Student: The target is Arabidopsis LOB domain-containing protein 32. How does a minibinder cover a long site where oily and aromatic side chains lie beside acidic ones?

The target sequence is MASNRCAVCKILNETCAPMCIYAPHFPSNDASFKVIIQIFGAVNVCNILDNLEFPEQREIAANCLRYAAEARIRNPISGCHDMILQYKNILNNVEQDIESAVNELGTYVGHDQVPKFYDLPMPDDFLMTPVSLDSFIAKIKSLNEVQKNQLMQLPTAADNAPMIMNSIFGKMEDKNLKDGHRADGASTSAGK

The starting binder is MSILDILEKIAEEQSERYVKILKEKAPDNEEQKEKGKKLERRLRKLNRKMVLRENFKAVLEQPDGDNAPLSSEEKVAIMDILVKRFGKD

Co-folded model of the target and the binder:
């Protein structure tokens, strides 16, 4: 009742300092914050805000994170259990087809002549890595005044928000805000 | 070049290794030449399926639960991207 902690300090189970750097950007009633930390991780969100020196940069970062979380929610994956079963069935069919083709080769050349296929590494750009985090922070620090204005207006940009995000972060090369993410920020591929 | 382009290139190299083995070690048999040509075309088409297999395995083998790195929704989103990029024959 008297506790009016910002959303970040509530998750951290701490009281807000008088000059809390998080409170202006994630107030206690922020509806999207729980989804943001599920996608990006509470530690990563705090690290982003801690490494941005100016309140304007922090607000821009918060707007980008809210957009990414809301874009994820707008495209909900209804029937996720059934979809995962469908993808497991696709995997099984692909495995059978690969195995069948390699076995056919084995009957032609002798099975001892056919090497085993090795695993391909999972690409890092499907996970929020330390490199992705640093790249997002660096991009926020490098914005020009037009880009800053565009990202400050994201909450009200409605149908223009995808165009604004695409123009600033790019379509194919912007790993910081893709729908892929990592909860803890510690995962690496075996090849790293 | 995107990470997905790199994975596709690696899978092409694997398919080409199998094609090379076929061409170097197939029986020298005129009656089986047409089967060998059909098998070569099949092996050359494997590259996209190899990308799907390895990335689907990586996503689906992630642990489930409250502390898992990927939620079910995230797994579906990643696999949908992969199918759209690599699932066409």
């Amino acid at each position: 009742m008297a506790s009016n902690r910002c959303a970040v300090c509530k998750i951290l189970n701490e009281t807000c300092a008088p000059m809390c750097i998080y409170a202006p950007h994630f107030p206690s009633n922020d509806a999207s914050f729980k989804v943001i930390i599920q996608i990006f991780g509470a530690v990563n969100v705090c690290n982003i805000l801690d490494n941005l020196e100016f309140p304007e940069q922090r607000e821009i970062a918060a707007n980008c994170l809210r957009y990414a979380a809301e874009a994820r929610i707008r495209n909900p994956i209804s029937g996720c259990h059934d979809m995962i079963l469908q993808y497991k069935n696709i995997l099984n069919n692909v495995e059978q087809d690969i195995e069948s083709a390699v076995n056919e080769l084995g009957t032609y050349v002798g099975h001892d002549q056919v090497p085993k296929f090795y695993d391909l590494p999972m690409p890092d750009d499907f996970l929020m890595t330390p490199v992705s985090l640093d790249s997002f922070i660096a991009k926020i620090k490098s914005l020009n005044e037009v880009q800053k204005n565009q990202l400050m207006q994201l909450p009200t940009a409605a149908d223009n928000a995808p165009m604004i995000m695409n123009s600033i972060f790019g379509k194919m090369e912007d790993k910081n805000l893709k729908d892929g993410h990592r909860a803890d920020g510690a995962s690496t591929s075996a090849g790293k | 070049m995107s990470i997905l382009d790199i994975l596709e290139k690696i899978a092409e190299e694997q398919s080409e290794r199998y094609v090379k083995i076929l061409k170097e070690k197939a029986p020298d048999n005129e009656e089986q030449k047409e089967k060998g040509k059909k098998l070569e075309r099949r092996l050359r088409k494997l590259n996209r399926k190899m990308v799907l297999r390895e990335n689907f395995k990586a996503v689906l083998e992630q642990p489930d639960g409250d502390n898992a790195p990927l939620s079910s929704e995230e797994k579906v989103a990643i696999m949908d991207i992969l199918v759209k990029r690599f699932g066409k024959d």

Tutor: It has to bury nonpolar surface while leaving charges paired or exposed to water. All structures and interface outcomes here are computed predictions, not measurements.

Student: Take binder edits I21→V/L46→M/G65→D/I78→L. I21 touches target P115, L46 meets target I98 and A101, and the others lack steady partners.

Tutor: The design ranks level with the start, which stays. On the target, V21 keeps P115, M46 loses I98, D65 hydrogen-bonds to S132 and L78 reaches F126. Gains and losses may cancel.

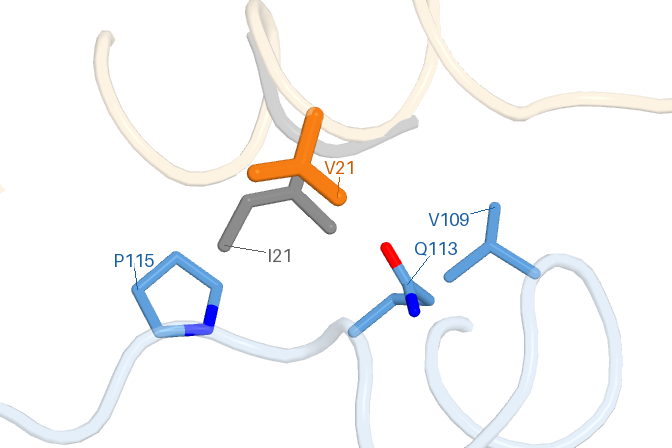
I21→V near target V109, Q113 and P115, with the old side chain gray, the new orange and target residues blue. Here and below, any dashes link polar atoms that lie close in one sampled model; the discussion ignores those that don't recur across predictions.

Student: What about I10→V, where isoleucine rests against target L120?

Tutor: It scores about the same. Valine meets target P121 instead, so a slightly smaller branched side chain seems adequate.

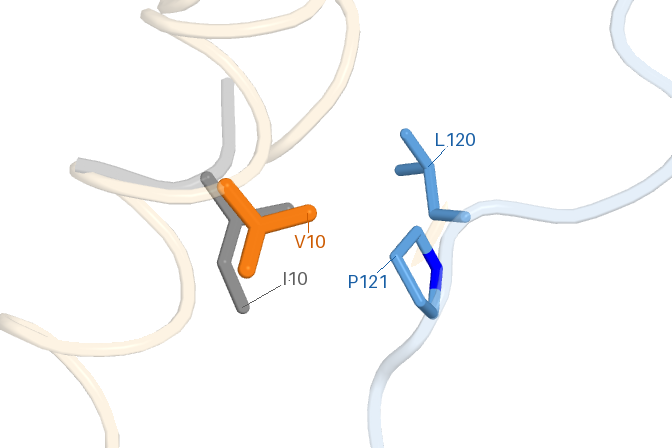
I10→V beside target L120 and P121.

Student: And I3→L/L39→F? I3 touches target P123, and L39 lies against target E104, L105 and Y108.

Tutor: This probably ranks lower. L3 adds target F126, but F39 loses target Y108, and binder Y18 loses several hydrophobic partners. The rigid ring may fit poorly, though neither edit is isolated.

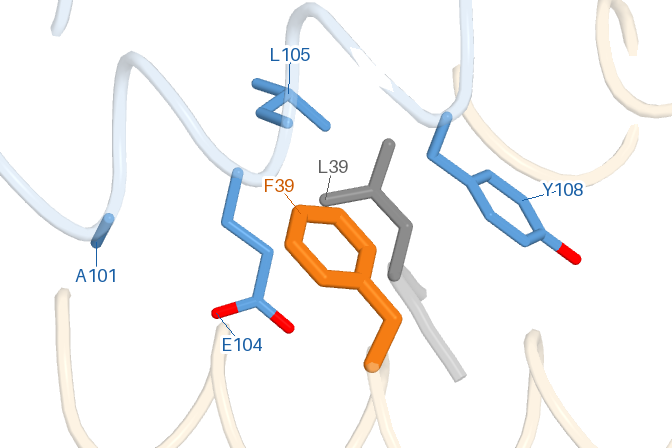
L39→F among target A101, E104, L105 and Y108.

Student: Consider Q14→W/I21→N/L39→M/V51→L. On the target, Q14 meets F117 and Y118, I21 meets P115, L39 meets E104, L105 and Y108, and V51 grazes L120.

Tutor: The ranking hardly moves. W14 finds a broad patch including target F117, L154 and I164, while N21 leaves target P115 and binder Y18 loses contacts. New burial may merely replace old.

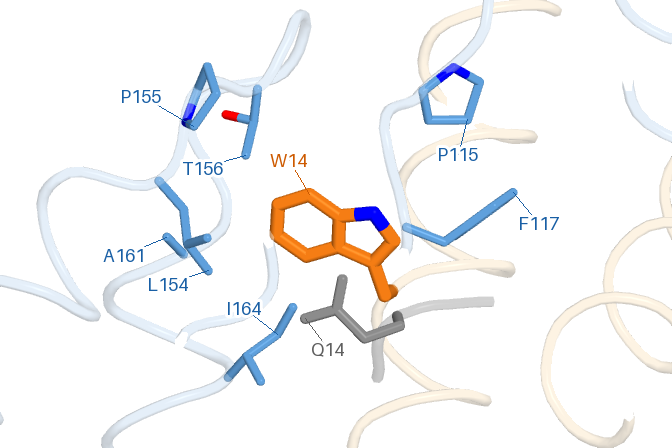
Q14→W with target F117, L154, T156 and I164.

Student: S72→K lengthens a third-helix serine that only brushes target C80 and I84. Does it matter?

Tutor: Not appreciably. Lysine hydrogen-bonds to target H81 and leans on I84, but binder E73 loses target C80, perhaps offsetting that.

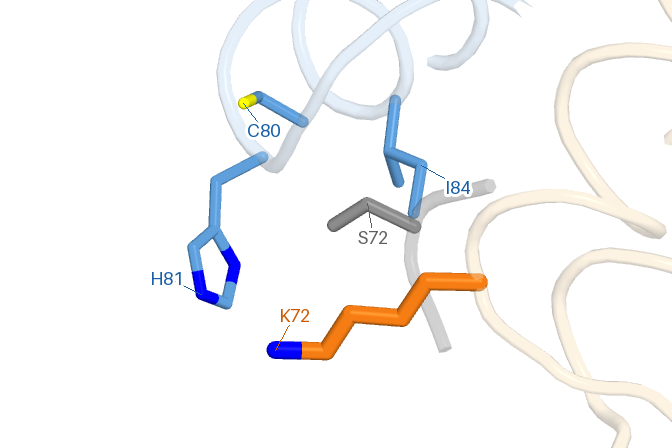
S72→K near target C80, H81 and I84.

Student: What of Y18→M/P27→Y/F56→Y/A77→F? On the target, Y18 contacts V102, L105, V114 and P115; P27 meets Y108; F56 meets Y87, I90 and L91; and A77 grazes R72.

Tutor: The modelled interface probably deteriorates. Both new tyrosines hydrogen-bond to target backbone, but M18 lacks the hydroxyl for the old bond to target P115. That loss is a plausible cause, although any of the edits could contribute.

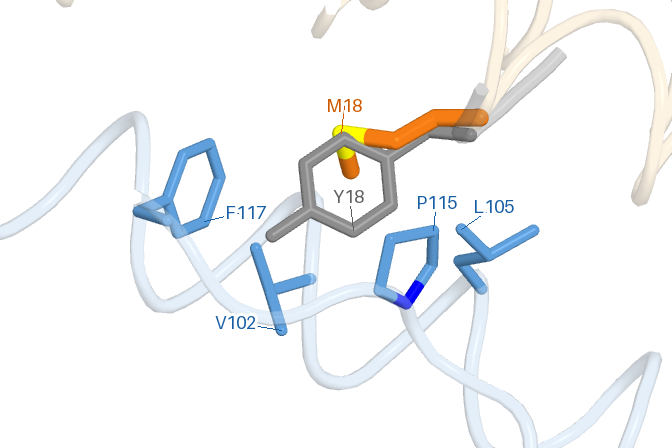
Y18→M with target V102, L105, P115 and F117.

Student: In K25→N/I78→L, K25 touches target V109 and hydrogen-bonds to Q113, while I78 has no steady partner.

Tutor: It ties with the start. The shorter N25 keeps only target V109, and L78 may compensate by reaching target F126.

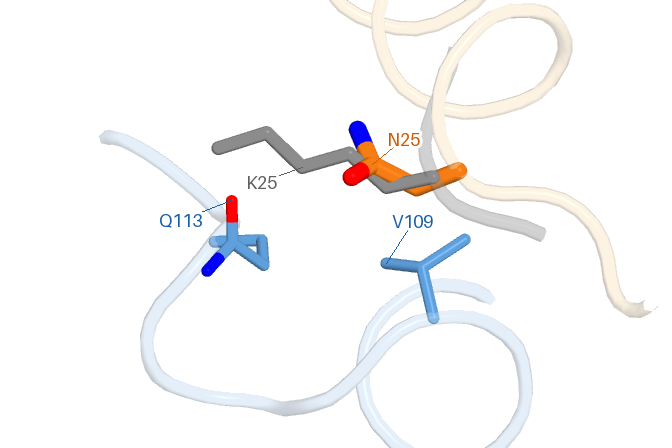
K25→N beside target V109 and Q113.

Student: How about V83→L, at a valine touching target Y87?

Tutor: The score is much the same. Leucine meets target I90 instead, apparently trading one nonpolar contact for another.

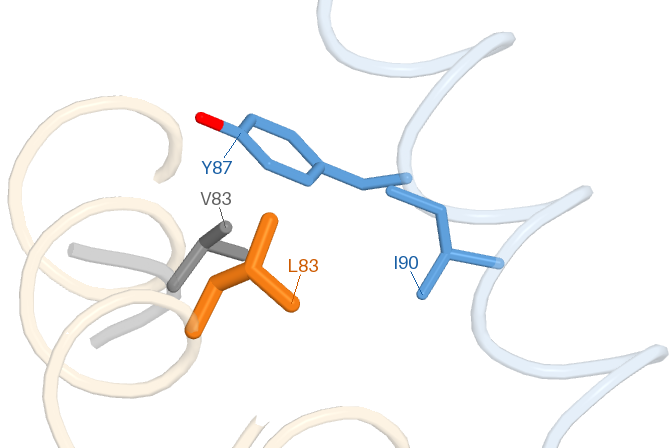
V83→L near target Y87 and I90.

Student: Take Q14→E/R42→K/M50→A/M79→A. On the target, R42 pairs with D97 and E104 and hydrogen-bonds to S100; Q14 meets F117 and Y118, M50 meets F117, and M79 meets Y87.

Tutor: It ranks alongside the start. K42 retains only the salt bridge to target E104, but E14 hydrogen-bonds to target Y118. Both alanines still reach their aromatic partners, suggesting methionine's length is dispensable.

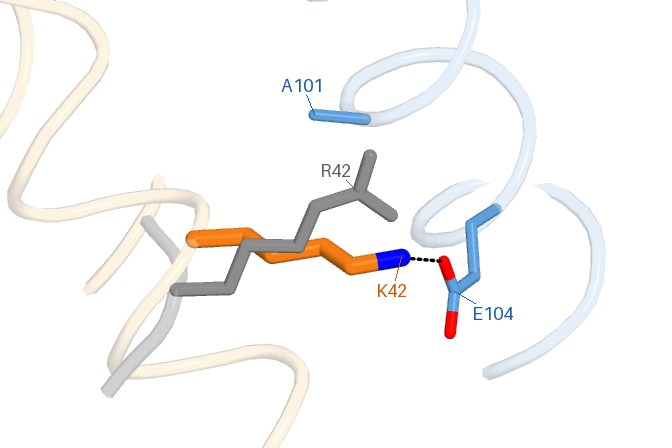
R42→K with target A101 and E104.

Student: And L22→I/K25→Y/A26→S/V59→T? On the target, L22 contacts L105 and Y108, K25 contacts V109 and Q113, A26 grazes V109, and V59 touches nothing steadily.

Tutor: No real difference emerges. I22 loses target Y108, while Y25 lies against that residue and bonds to its backbone, possibly filling in.

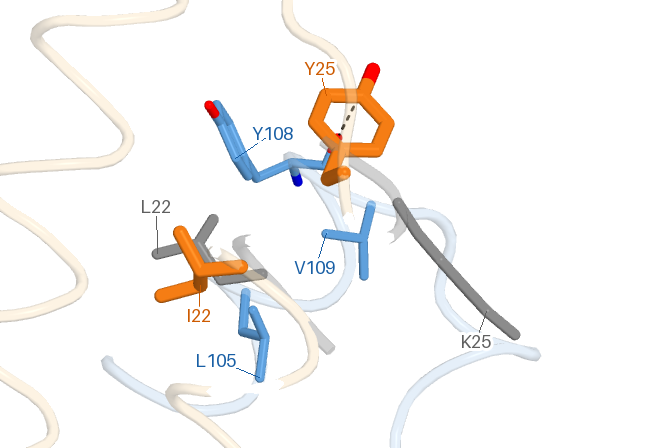
K25→Y and L22→I near target L105, Y108 and V109.

Student: What about R17→L/L43→W/N55→W/M79→K? On the target, L43 touches L105 and M79 touches Y87; R17 skims P115 and Y118, and N55 skims M122.

Tutor: It comes out even, leaving the start as the best design so far. W43 adds target A101 and V102, and W55 covers target M122 and F136. Binder Y18 and L46 lose contacts, so the added bulk may displace neighbours.

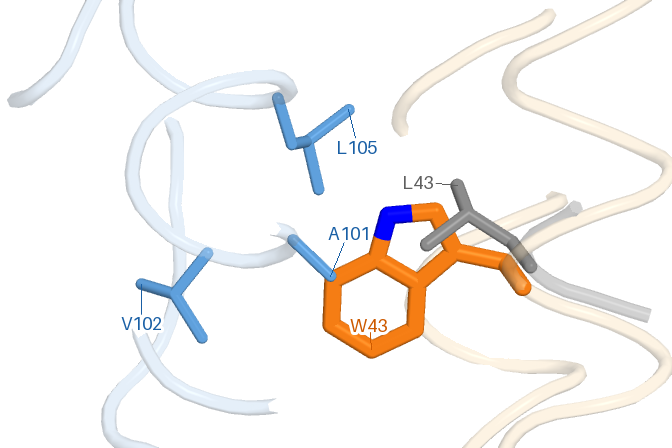
L43→W against target A101, V102 and L105.

Student: F56→L/M79→A shrinks two residues that touch target Y87, with F56 also meeting target I90 and L91. What happens?

Tutor: The modelled interface improves, and both edits carry forward. L56 keeps target L91, A79 keeps target Y87, and binder L60 now reaches that ring too. Less bulk may let the helices settle together.

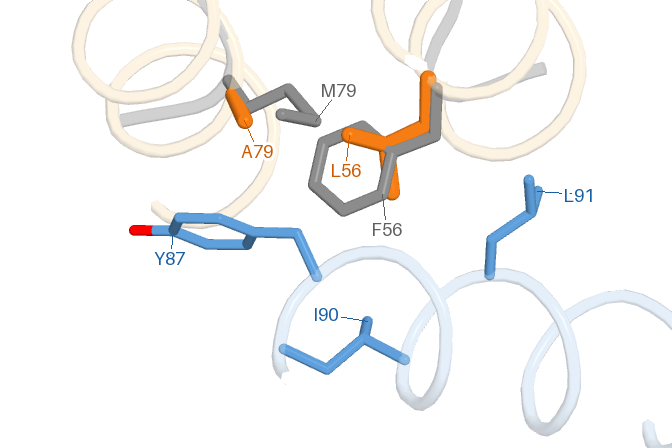
F56→L/M79→A with target Y87, I90 and L91.

Student: Then A79→M, restoring methionine where alanine touches target Y87?

Tutor: It scores level with the best design so far, so A79 stays. Methionine adds target I84 without evident benefit, which points to F56→L as the likelier source of the preceding gain.

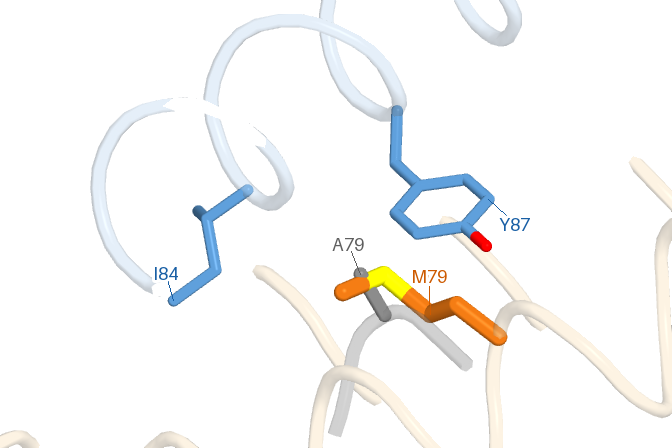
A79→M beside target I84 and Y87.

Student: E13→K reverses a first-helix charge that has no steady target contact. How does it fare?

Tutor: It ranks higher and is kept. K13 has no steady partner either, so contacts don't explain the result. Longer-range electrostatics is one possibility.

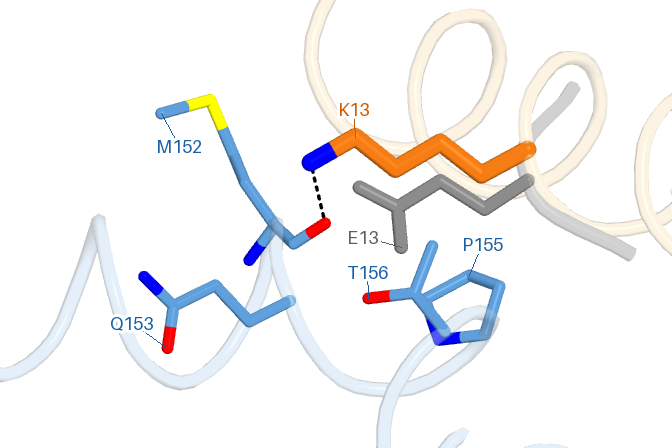
E13→K with target M152, Q153, P155 and T156.

Student: And R17→K, where arginine now lies against target F117?

Tutor: Predicted binding is essentially unchanged, and R17 stays. Lysine only grazes target P115, suggesting the arginine contact contributes little in this design.

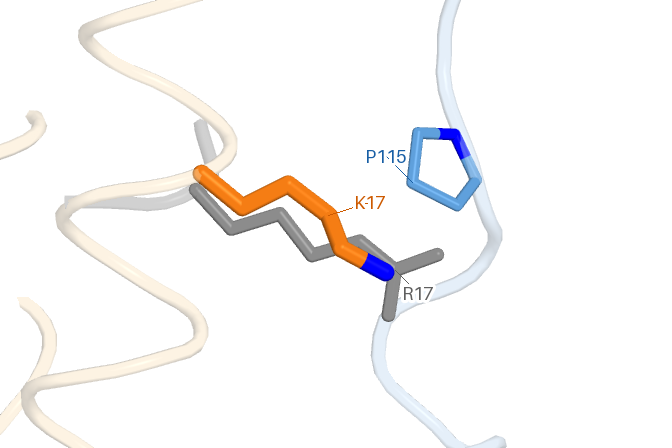
R17→K near target P115.

Student: Consider I21→V/N47→G/D66→E/E74→Q. Only I21 has a steady partner, target P115.

Tutor: This is superior by the score, and all four carry forward. V21 keeps target P115, Q74 reaches target M152, and the binder resettles, bringing I3 to target V131 and I10 to target M122 and F126. That extra burial may help, but no single edit can take credit.

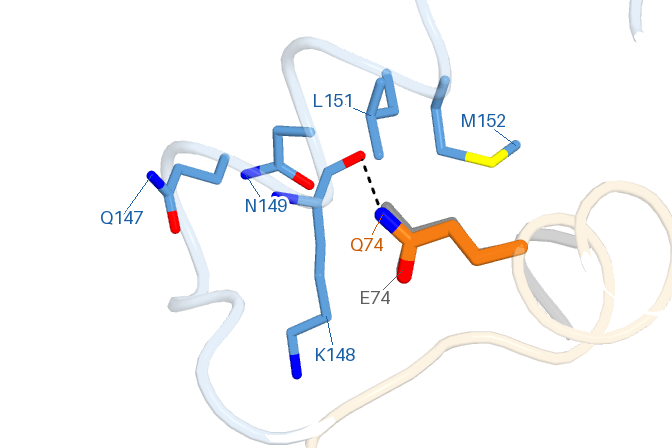
E74→Q near target K148, N149, L151 and M152.

Student: What does D80→G do, given that the aspartate hydrogen-bonds to target Y87?

Tutor: The ranking holds steady, and D80 stays. In a shifted arrangement, glycine's backbone bonds to target N176, perhaps replacing the lost interaction.

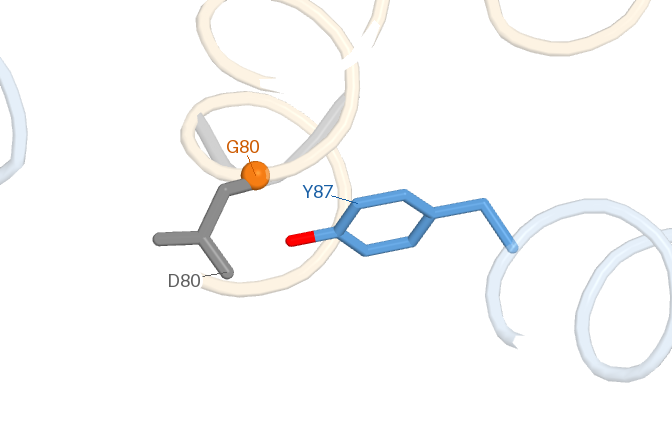
D80→G beside target Y87.

Student: And M50→Q/D80→S? M50 now touches target I98 and F117, and D80 has that same bond.

Tutor: It roughly matches the best design so far and is set aside. Q50 preserves both contacts, probably through its similar length, while S80 meets target Y67. The bond to target Y87 again looks dispensable.

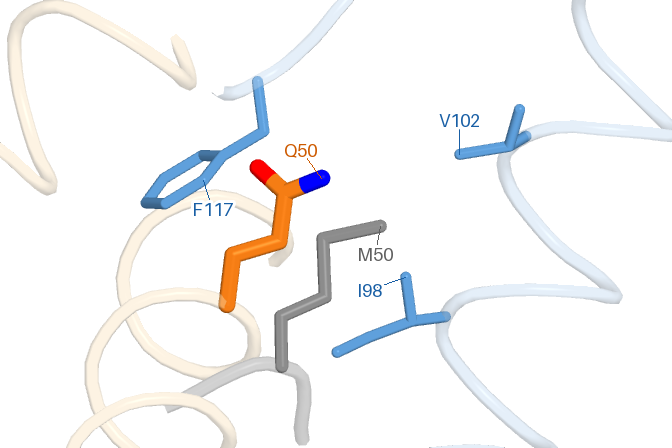
M50→Q with target I98, V102 and F117.

Student: Take R17→W/Y18→A/Q62→Y/P69→E. On the target, R17 meets L120 and P121; Y18 meets L105, V114, P115 and L120; and loop residues Q62 and P69 graze K141.

Tutor: It scores neither clearly above nor below, and is not kept. A18 touches only target F117, but W17 spreads across target P115 to Y118, Y62 bonds to target Q150, and E69 pairs with target K139. Together they may make up for the missing tyrosine.

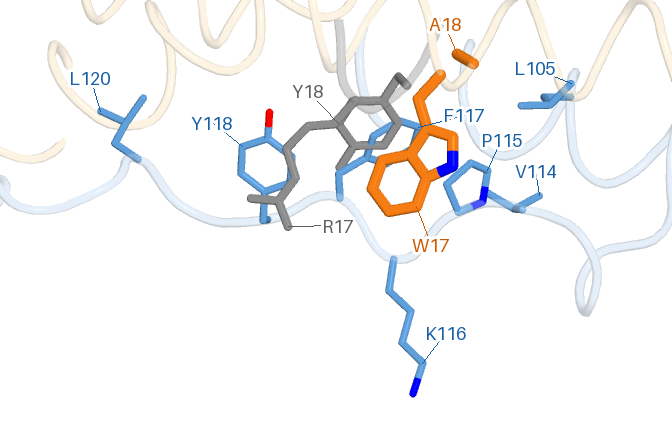
Y18→A and R17→W near target L105, P115, F117 and Y118.

Student: Which design is best overall?

Tutor: The one carrying E13→K/I21→V/N47→G/F56→L/D66→E/E74→Q/M79→A. It scores far above the start, with moderate confidence in its predicted interface.

Its sequence is MSILDILEKIAEKQSERYVKVLKEKAPDNEEQKEKGKKLERRLRKLGRKMVLRENLKAVLEQPDGENAPLSSEQKVAIADILVKRFGKD

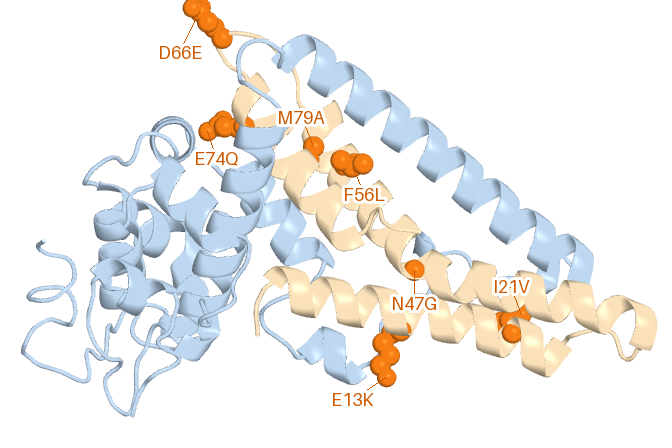
The final complex, with the target pale blue, the binder pale orange and side chains that differ from the start as orange spheres.

Student: So what does this target want from a binder?

Tutor: The predictions favor a long nonpolar face. Binder leucines 22, 39, 43 and 46 cover target I98, A101, L105 and Y108, while binder I3, L7 and I10 cover the region around target F126 to F136. Binder Y18 combines burial with hydrogen bonds to target backbone, and positively charged R42 and K49 answer the acidic patch of target D97 and E104.

Near target Y87 and L91, they favor leucine over an aromatic ring at binder position 56, and alanine suffices at 79. Lysine is preferred to glutamate at 13, for unclear reasons. More tentatively, they argue against phenylalanine at 39 or removing binder Y18 without compensation. Adding bulk just to gain contacts brings no predicted advantage in these designs, perhaps because existing contacts give way.